The target is the UPF0311 protein IPK59_22745 from Rhodospirillales.

Target sequence: MLPNLAMQWVMRLEVEIGPERRIGPVPAGERIDYPIIGGSFAGPDIRGDVLPGGADYFLMRHDGVGVLDARYKLRSDDGVVIDIHNSGLWVPTDAGRARMKSGLDPLPWELYCRCTPVFRAPTGRHDRLNRWVFTGSVDYPRPGIVVVNCFKLI

Starting binder sequence: SDERDDDDLVAILKVDVDGDGEKDELKLYKDQFDLDNPNAPVVVYKDDDDIDVILTKIDGEATVYILKGAKIVEKVTDFELEKVEK

Predicted structure:
């Protein structure tokens, strides 16, 4: 019998990123930082701001898979600062790759972008975030904005 | 094509997004929503008014949240979810 696994939505992050800082070719691919310059987040039981600082330490692998490695901080509206480390994969379809060769971005249905955010909340009101395993979806609705929807596994 | 394929339409969510008393129709496509798989949450965006609509499951039941300006979360009970049969 397979285990029964489900997800419950916890929060939506709207992350503002600054201009890319290209590091360049490394053995594993192309390294690019996307600085995090602000934003906000909201869910049924928590809301607040994305603090400026940190970055997505992105790697575009030689096989065309992007590797997300975002490290930054949130601050809840009641003043609690929470670490977030969000790892993920950015995987265009063949149609998405063809669009990229023409200088365009993949369409939403031409991109598989999923992540595993990990939170570190201080002991207190929001420390339940330390006891859940999360998954998430990543969307790019407009330039400079990254949307992450976080779901706890249940 | 830079338009979604109508063959991929699987459901329509009807919900009053802006509070005007009329339900808006939000199309759900198979890359974002699967009615036949349990616990397949989906996020539906409505860009015109900086309002996001989140359809998700809590305890096996569909739940709708509306986010205004990415900061206000409102749970909505008056919605319809209609499966598109193909």
């Amino acid at each position: 019998m397979l285990p029964n696994l489900a997800m419950q939505w916890v929060m939506r992050l709207e992350v503002e990123i600054g201009p890319e800082r290209r590091i360049g070719p490394v053995p594993a691919g192309e390294r690019i930082d996307y600085p995090i310059i602000g934003g906000s987040f909201a869910g049924p039981d928590i809301r607040g701001d994305v603090l400026p600082g940190g970055a997505d330490y992105f790697l575009m692998r030689h096989d065309g898979v992007g590797v997300l490695d975002a490290r930054y901080k949130l601050r809840s509206d009641d003043g609690v600062v929470i670490d977030i480390h969000n790892s993920g994969l950015w995987v265009p379809t063949d149609a998405g790759r063809a669009r990229m060769k023409s200088g365009l971005d993949p369409l939403p249905w031409e991109l598989y972008c999923r992540c595993t955010p990990v939170f570190r909340a201080p002991t207190g009101r929001h420390d339940r975030l330390n006891r859940w395993v999360f998954t998430g979806s990543v969307d790019y609705p407009r330039p400079g904005i990254v949307v992450v929807n976080c779901f706890k596994l249940i | 094509s830079d338009e979604r394929d109508d063959d991929d339409l699987v459901a329509i969510l009807k919900v009053d997004v802006d509070g005007d008393g009329e339900k808006d129709e939000l199309k759900l496509y198979k890359d974002q929503f699967d009615l036949d798989n349990p616990n397949a949450p989906v996020v539906v965006y409505k860009d015109d008014d900086d309002i996001d609509v989140i359809l998700t499951k809590i305890d096996g039941e569909a739940t709708v949240y509306i986010l205004k300006g990415a900061k206000i979360v409102e749970k909505v009970t008056d919605f319809e979810l209609e499966k598109v049969e193909k």

All structures and effects on binding described here are computed predictions, not laboratory measurements.

## Y45→N and L67→M

The binder's Y45 hydrogen-bonds to target D139 and N149 and rests on V147, while its L67 lies against target W9 and R12. If Y45→N and L67→M are built into this binder, it is predicted to be a looser partner, so the starting design stays. The variant cannot be placed reliably. Asparagine may be too short to reach the tyrosine's partners, but either substitution could be responsible.

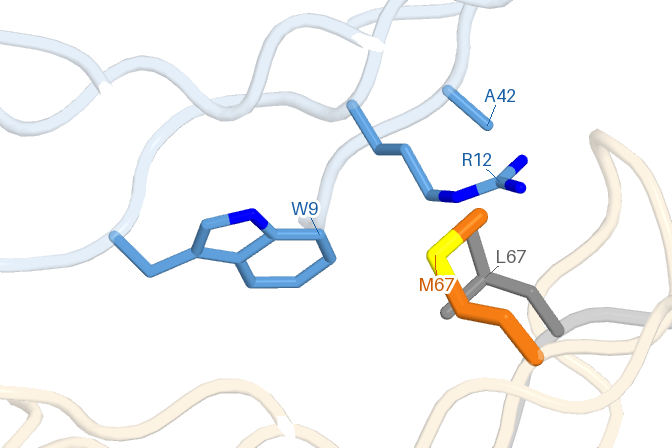
L67→M beside target W9, R12 and A42, with the old side chain in gray, the new one in orange and target residues in blue. In every panel, a dashed line is a polar contact in that particular model; the description keeps to bonds found in a majority of the models.

## E3→D

Binder loop residue E3 only grazes target W109. Given E3→D, the model expects diminished binding, and E3 stays. No dependable binding arrangement emerges, and so faint a contact does not explain the loss.

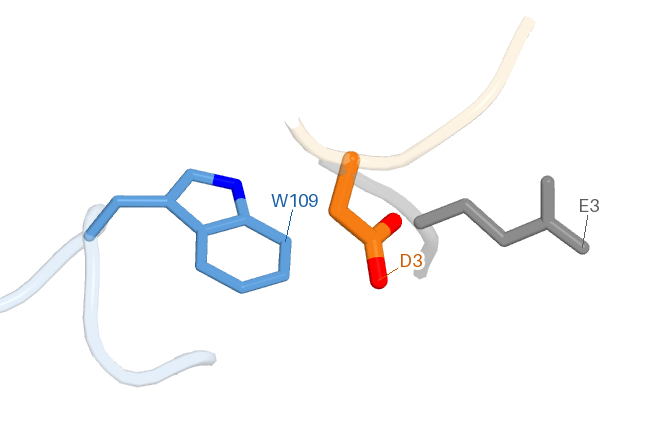
E3→D near target W109.

## T56→Q

T56, on binder strand 4, sits against target W9. With T56→Q, the modelled interaction is reinforced, and this variant becomes the best design so far. Q56 hydrogen-bonds to the backbone of W9, which its longer side chain probably reaches more easily than threonine's. Binder V42 and I58 also gain contact with target M7 and I154 respectively, while binder R4 leaves target W109.

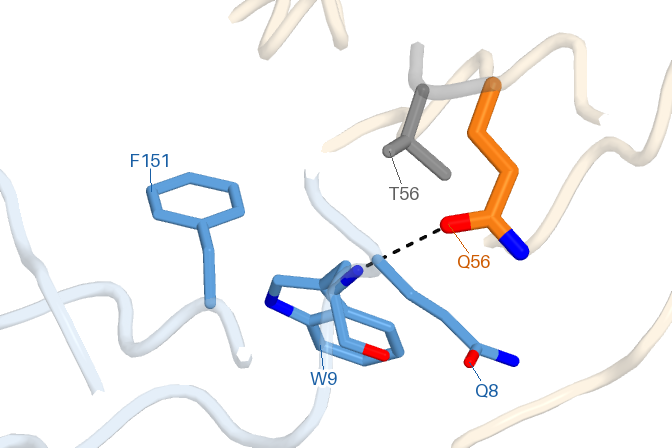
T56→Q with target Q8, W9 and F151.

## D2→E

In the best design so far, binder D2 leans on target W109. From what the model says, D2→E likely has little effect on binding, and it is not kept. E2 only brushes W109, while binder Q56 picks up target Q8 and binder K71 makes a backbone hydrogen bond with target R47. The packing at position 2 seems to matter little.

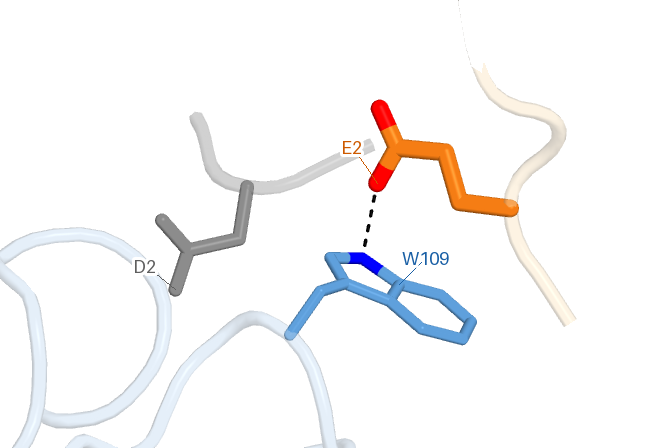
D2→E near target W109, with the old binder laid onto the new pose.

## Y65→R

Y65, on binder strand 5, lies against target W9 and P44. If Y65→R is introduced, the target is predicted to find the binder a far looser partner, so Y65 stays. The model settles on no clear complex. A flexible, charged side chain is probably a poor replacement for a ring against these largely nonpolar residues.

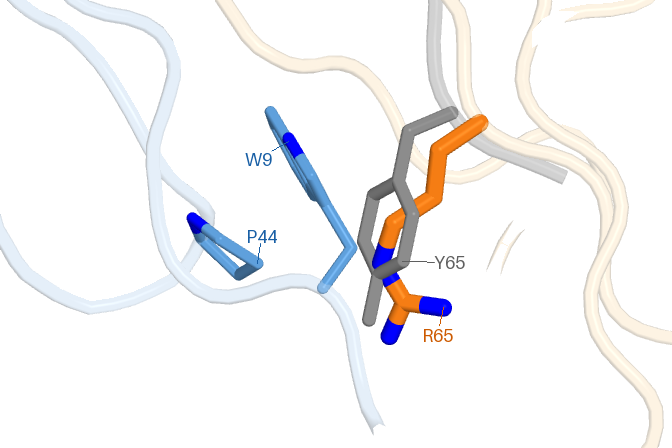
Y65→R with target W9 and P44, the variant laid onto the earlier design's pose.

## K46→P

Binder K46, on strand 3, forms a salt bridge with target D139 but sits near the like charge of target R12. Given K46→P, the model expects essentially unaltered binding, and lysine is retained. Proline makes no lasting target contact, while binder K71 gains packing against target G48 and a salt bridge with D77. Losing an attraction and a repulsion together may roughly cancel out.

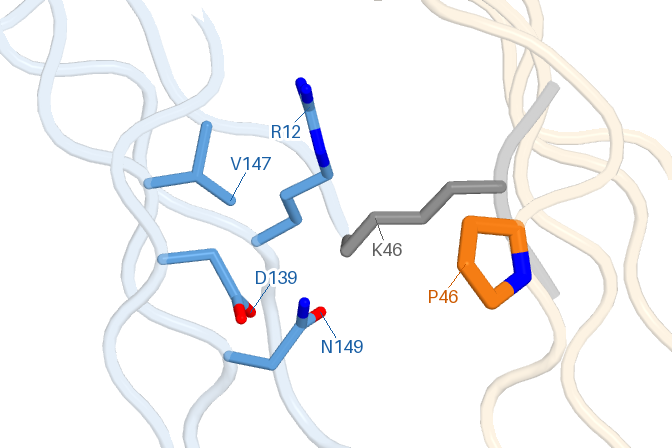
K46→P with target R12, D139, V147 and N149.

## D52→E

D52, on binder strand 4, rests against target R12 and forms a salt bridge with it. Due to D52→E, the predicted interaction is severely undermined, and the variant is dropped. Its position on the target is uncertain. Since the charge is unchanged, the longer side chain may fit the geometry of this pairing poorly.

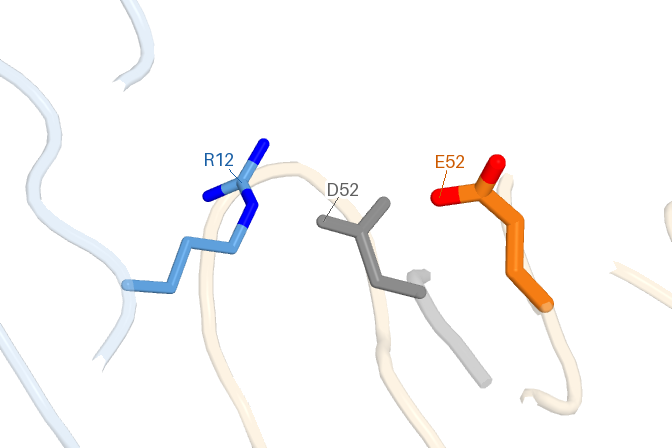
D52→E beside target R12.

## Y65→V

Y65→V replaces the binder ring that meets target W9 and P44 with a small, branched side chain. According to the model, this likely diminishes binding greatly, so it is not adopted. No reliable complex is found. Valine is nonpolar but presumably too small to cover the same surface.

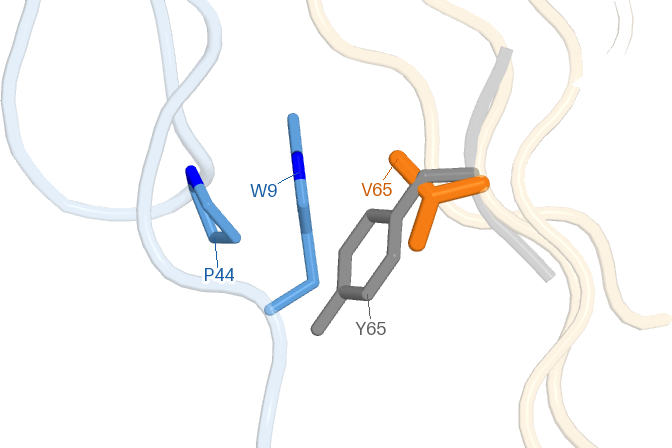
Y65→V with target W9 and P44.

## D2→V

D2→V removes the charge from a binder residue touching target W109. With it in place, the binder is predicted to be much the same partner, and D2 stays. V2 contacts target L107 and W109, and binder Q56 meets target Q8. Nonpolar contact so near the chain's end may be too mobile to add much.

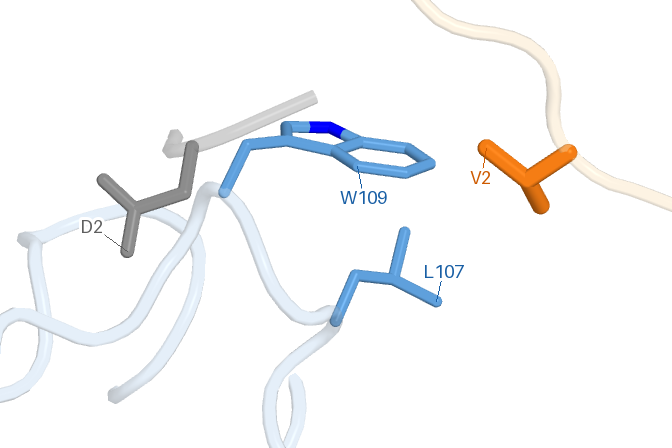
D2→V near target L107 and W109, with the old binder laid onto the new pose.

## Y65→V and V73→F

Binder Y65 contacts target W9 and P44, and binder V73, on strand 6, contacts W9, A42 and G43. Given Y65→V and V73→F, the model expects much weaker binding, and neither is kept. The variant has no trustworthy placement. Y65→V alone already causes a large predicted loss, so all that follows for phenylalanine is that it does not compensate.

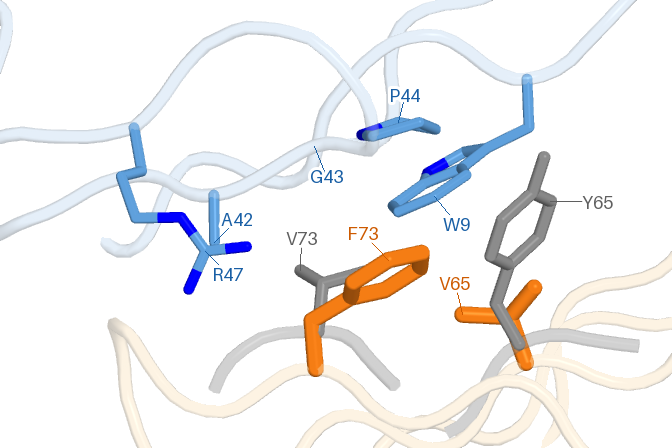
Y65→V and V73→F with target W9, A42, G43, P44 and R47.

## D2→L and Q56→S

Binder D2 touches target W109, and binder Q56 hydrogen-bonds to the backbone of target W9. With D2→L and Q56→S, the computed interaction is undermined, and both are discarded. The new contacts cannot be read with confidence. Serine's short reach is the likelier cause, since position 2 tolerates other residues, but neither substitution is tested alone.

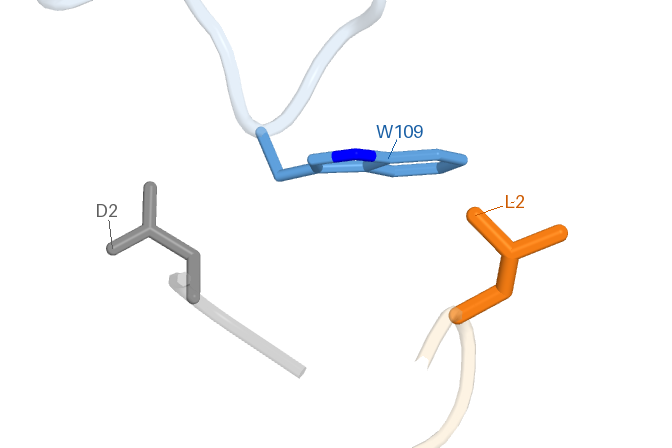
D2→L near target W109, the variant laid onto the earlier design's pose.

## Y65→F

Y65→F takes the hydroxyl off the binder ring lying against target W9 and P44. From what the model says, binding is likely about the same, and tyrosine stays. F65 keeps those contacts, and binder K71 gains one with target G48. Set beside arginine and valine, this suggests that the aromatic ring matters and the hydroxyl is dispensable.

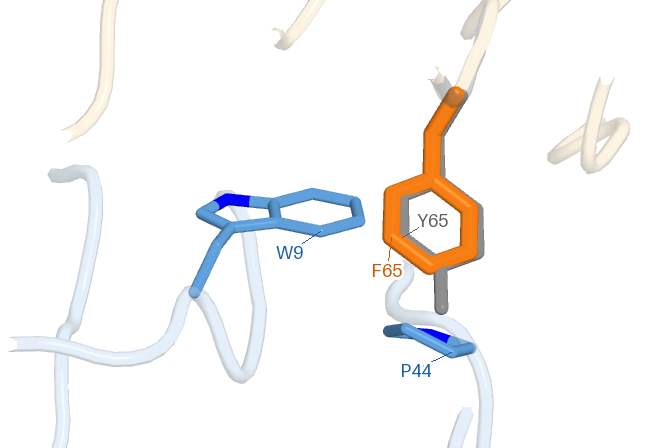
Y65→F with target W9 and P44.

## V73→Q

Binder V73 nestles against target W9, A42 and G43. If V73→Q is introduced, the binder is expected to be a far looser partner, so valine remains. The model cannot place the variant with any certainty. A longer, polar side chain probably fits badly on this close, mostly nonpolar surface.

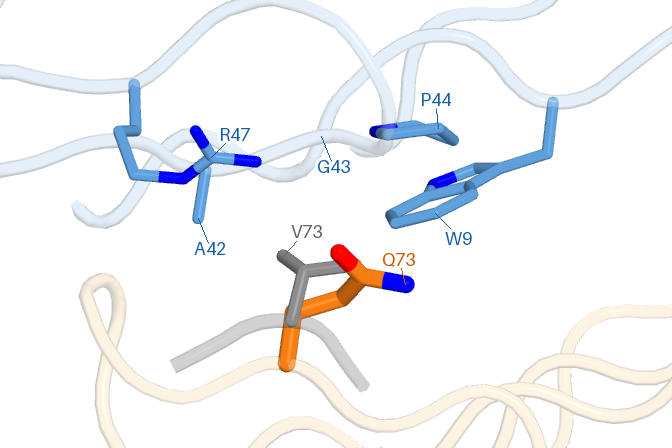
V73→Q with target W9, A42, G43, P44 and R47.

## A70→N

A70, in a binder loop, touches target E14. Given A70→N, the model expects greatly improved binding, making this the best design so far. N70 still touches E14 and hydrogen-bonds to the side chains and backbones of target R12 and S40. Its amide can both donate and accept hydrogen bonds, which likely anchors the loop as a methyl group cannot. Binder R4 regains target W109, while binder V42 and V44 lose target M7 and F151 respectively.

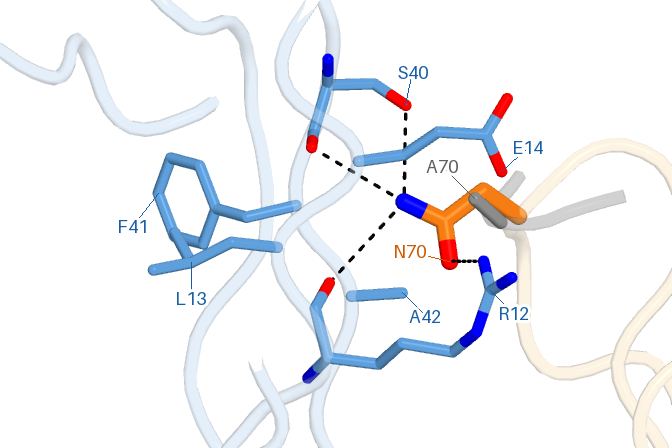
A70→N among target R12, L13, E14, S40, F41 and A42.

## D52→W and L67→I

Binder D52 and L67 both lie against target R12, and D52 also pairs with its charge. Due to D52→W and L67→I, the modelled interaction is undermined, and neither carries forward. W52 spreads across target R12, D139, P141 and V147, and I67 meets W9 and R12. The salt bridge is gone, as is binder N70's bond to the R12 backbone. Broader packing apparently fails to repay these losses, though the substitutions' effects cannot be separated.

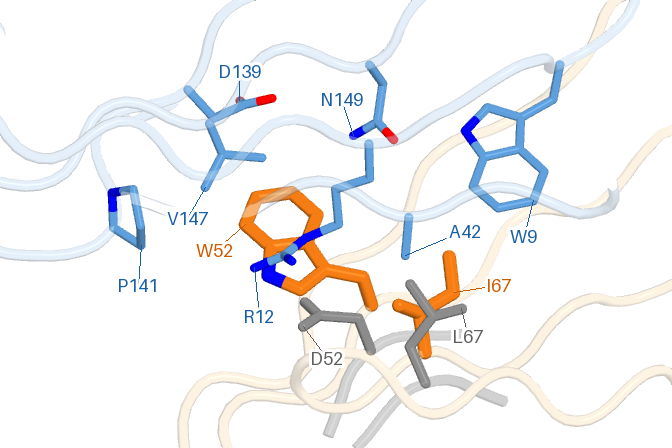
D52→W and L67→I with target residues including W9, R12, D139, P141 and V147.

## L67→I and N70→A

Binder L67 rests on target R12, while binder N70 bonds to target R12 and S40 and touches E14. The model indicates that L67→I with N70→A likely diminishes binding, so the pair is dropped. I67 contacts W9 and R12, and binder K71 gains a backbone hydrogen bond with target R47, but A70 merely skims the surface. The missing asparagine bonds are a plausible cause, though this variant does not isolate them.

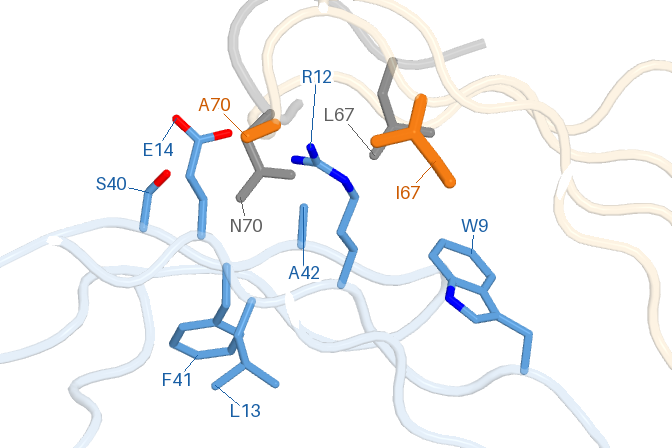
L67→I and N70→A with target residues including W9, R12, E14 and S40.

## P41→V and I72→V

P41, on binder strand 3, touches target M7, and binder I72 touches target W9, G43 and P44. If P41→V and I72→V are made together, the binder is predicted to be a tighter partner, and it becomes the best design so far. V41 reaches target F151 as well as M7, and binder I58 gains target A6. V72 has no persistent target contact, and binder N70 loses its bond to the target R12 backbone. Valine suits a strand better than proline, which together with the added packing may explain the gain, but the credit belongs to the pair.

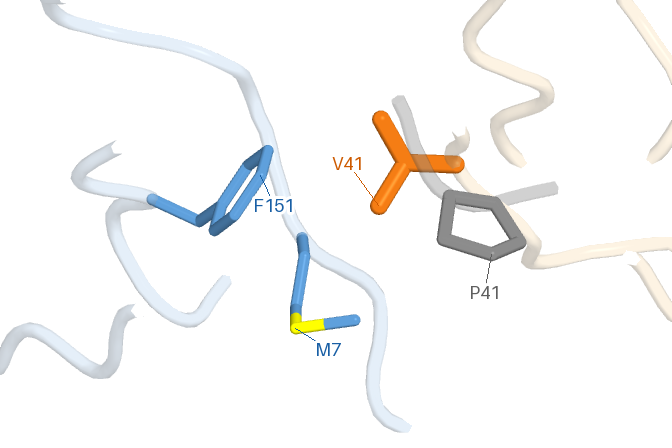
P41→V beside target M7 and F151.

## N70→A

Binder N70 now hydrogen-bonds to target R12 and to the side chain and backbone of target S40. Given N70→A alone, the model expects sharply diminished binding, and asparagine stays. A70 makes only glancing contact with target S40, F41 and A42. Binder K71 gains contact with S40 and a salt bridge to target D49, binder V73 trades target P44 for A42, and binder L67 loses target W9. These shifts apparently cannot replace the amide's hydrogen bonds.

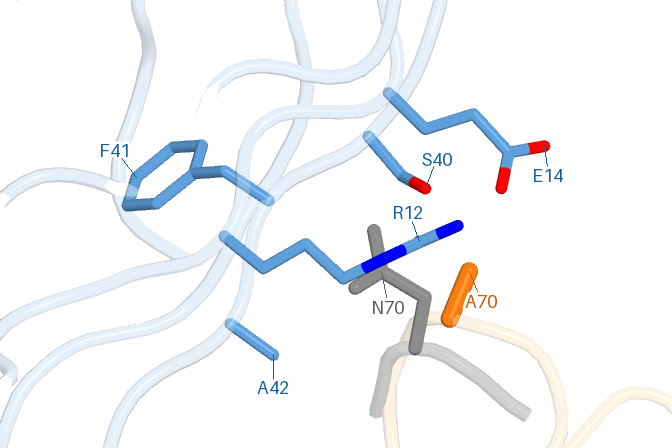
N70→A with target R12, E14, S40, F41 and A42.

## The resulting design

The best design overall carries P41→V, T56→Q, A70→N and I72→V. It is predicted to bind far better than the starting design, and its interface is modelled with confidence.

Final binder sequence: SDERDDDDLVAILKVDVDGDGEKDELKLYKDQFDLDNPNAVVVVYKDDDDIDVILQKIDGEATVYILKGNKVVEKVTDFELEKVEK

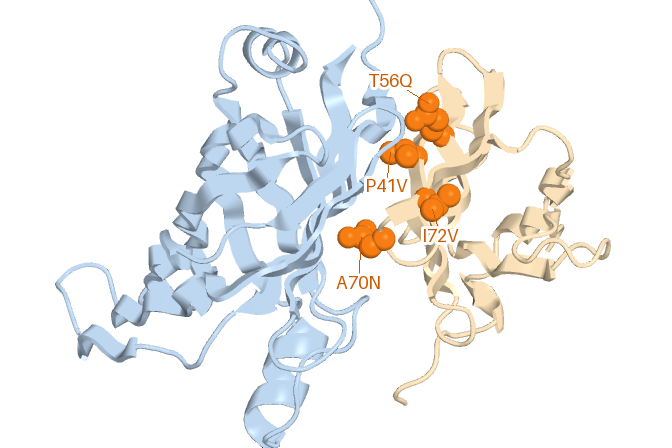
The whole final complex, with the target in pale blue, the binder in pale orange and the side chains that differ from the start as orange spheres.

## What this target wants from a binder

The predictions favor nonpolar cover around target W9, supplied by binder I54, Y65, L67 and V73. Position 65 calls for an aromatic ring, either tyrosine or phenylalanine, and position 73 does best with compact valine among the residues tried. Binder V41, V43 and I58 extend the packing toward target M7, F151 and I154.

They also favor polar side chains of suitable reach: asparagine at binder position 70 for target R12 and S40, glutamine at 56 for the target W9 backbone, and aspartate at 52 for the salt bridge with target R12. Binder positions 2 and 46 appear more forgiving.

The substitutions to avoid, each carrying a large predicted loss on its own, are arginine or valine at binder position 65, glutamine at 73, alanine at 70 and even the charge-preserving glutamate at 52.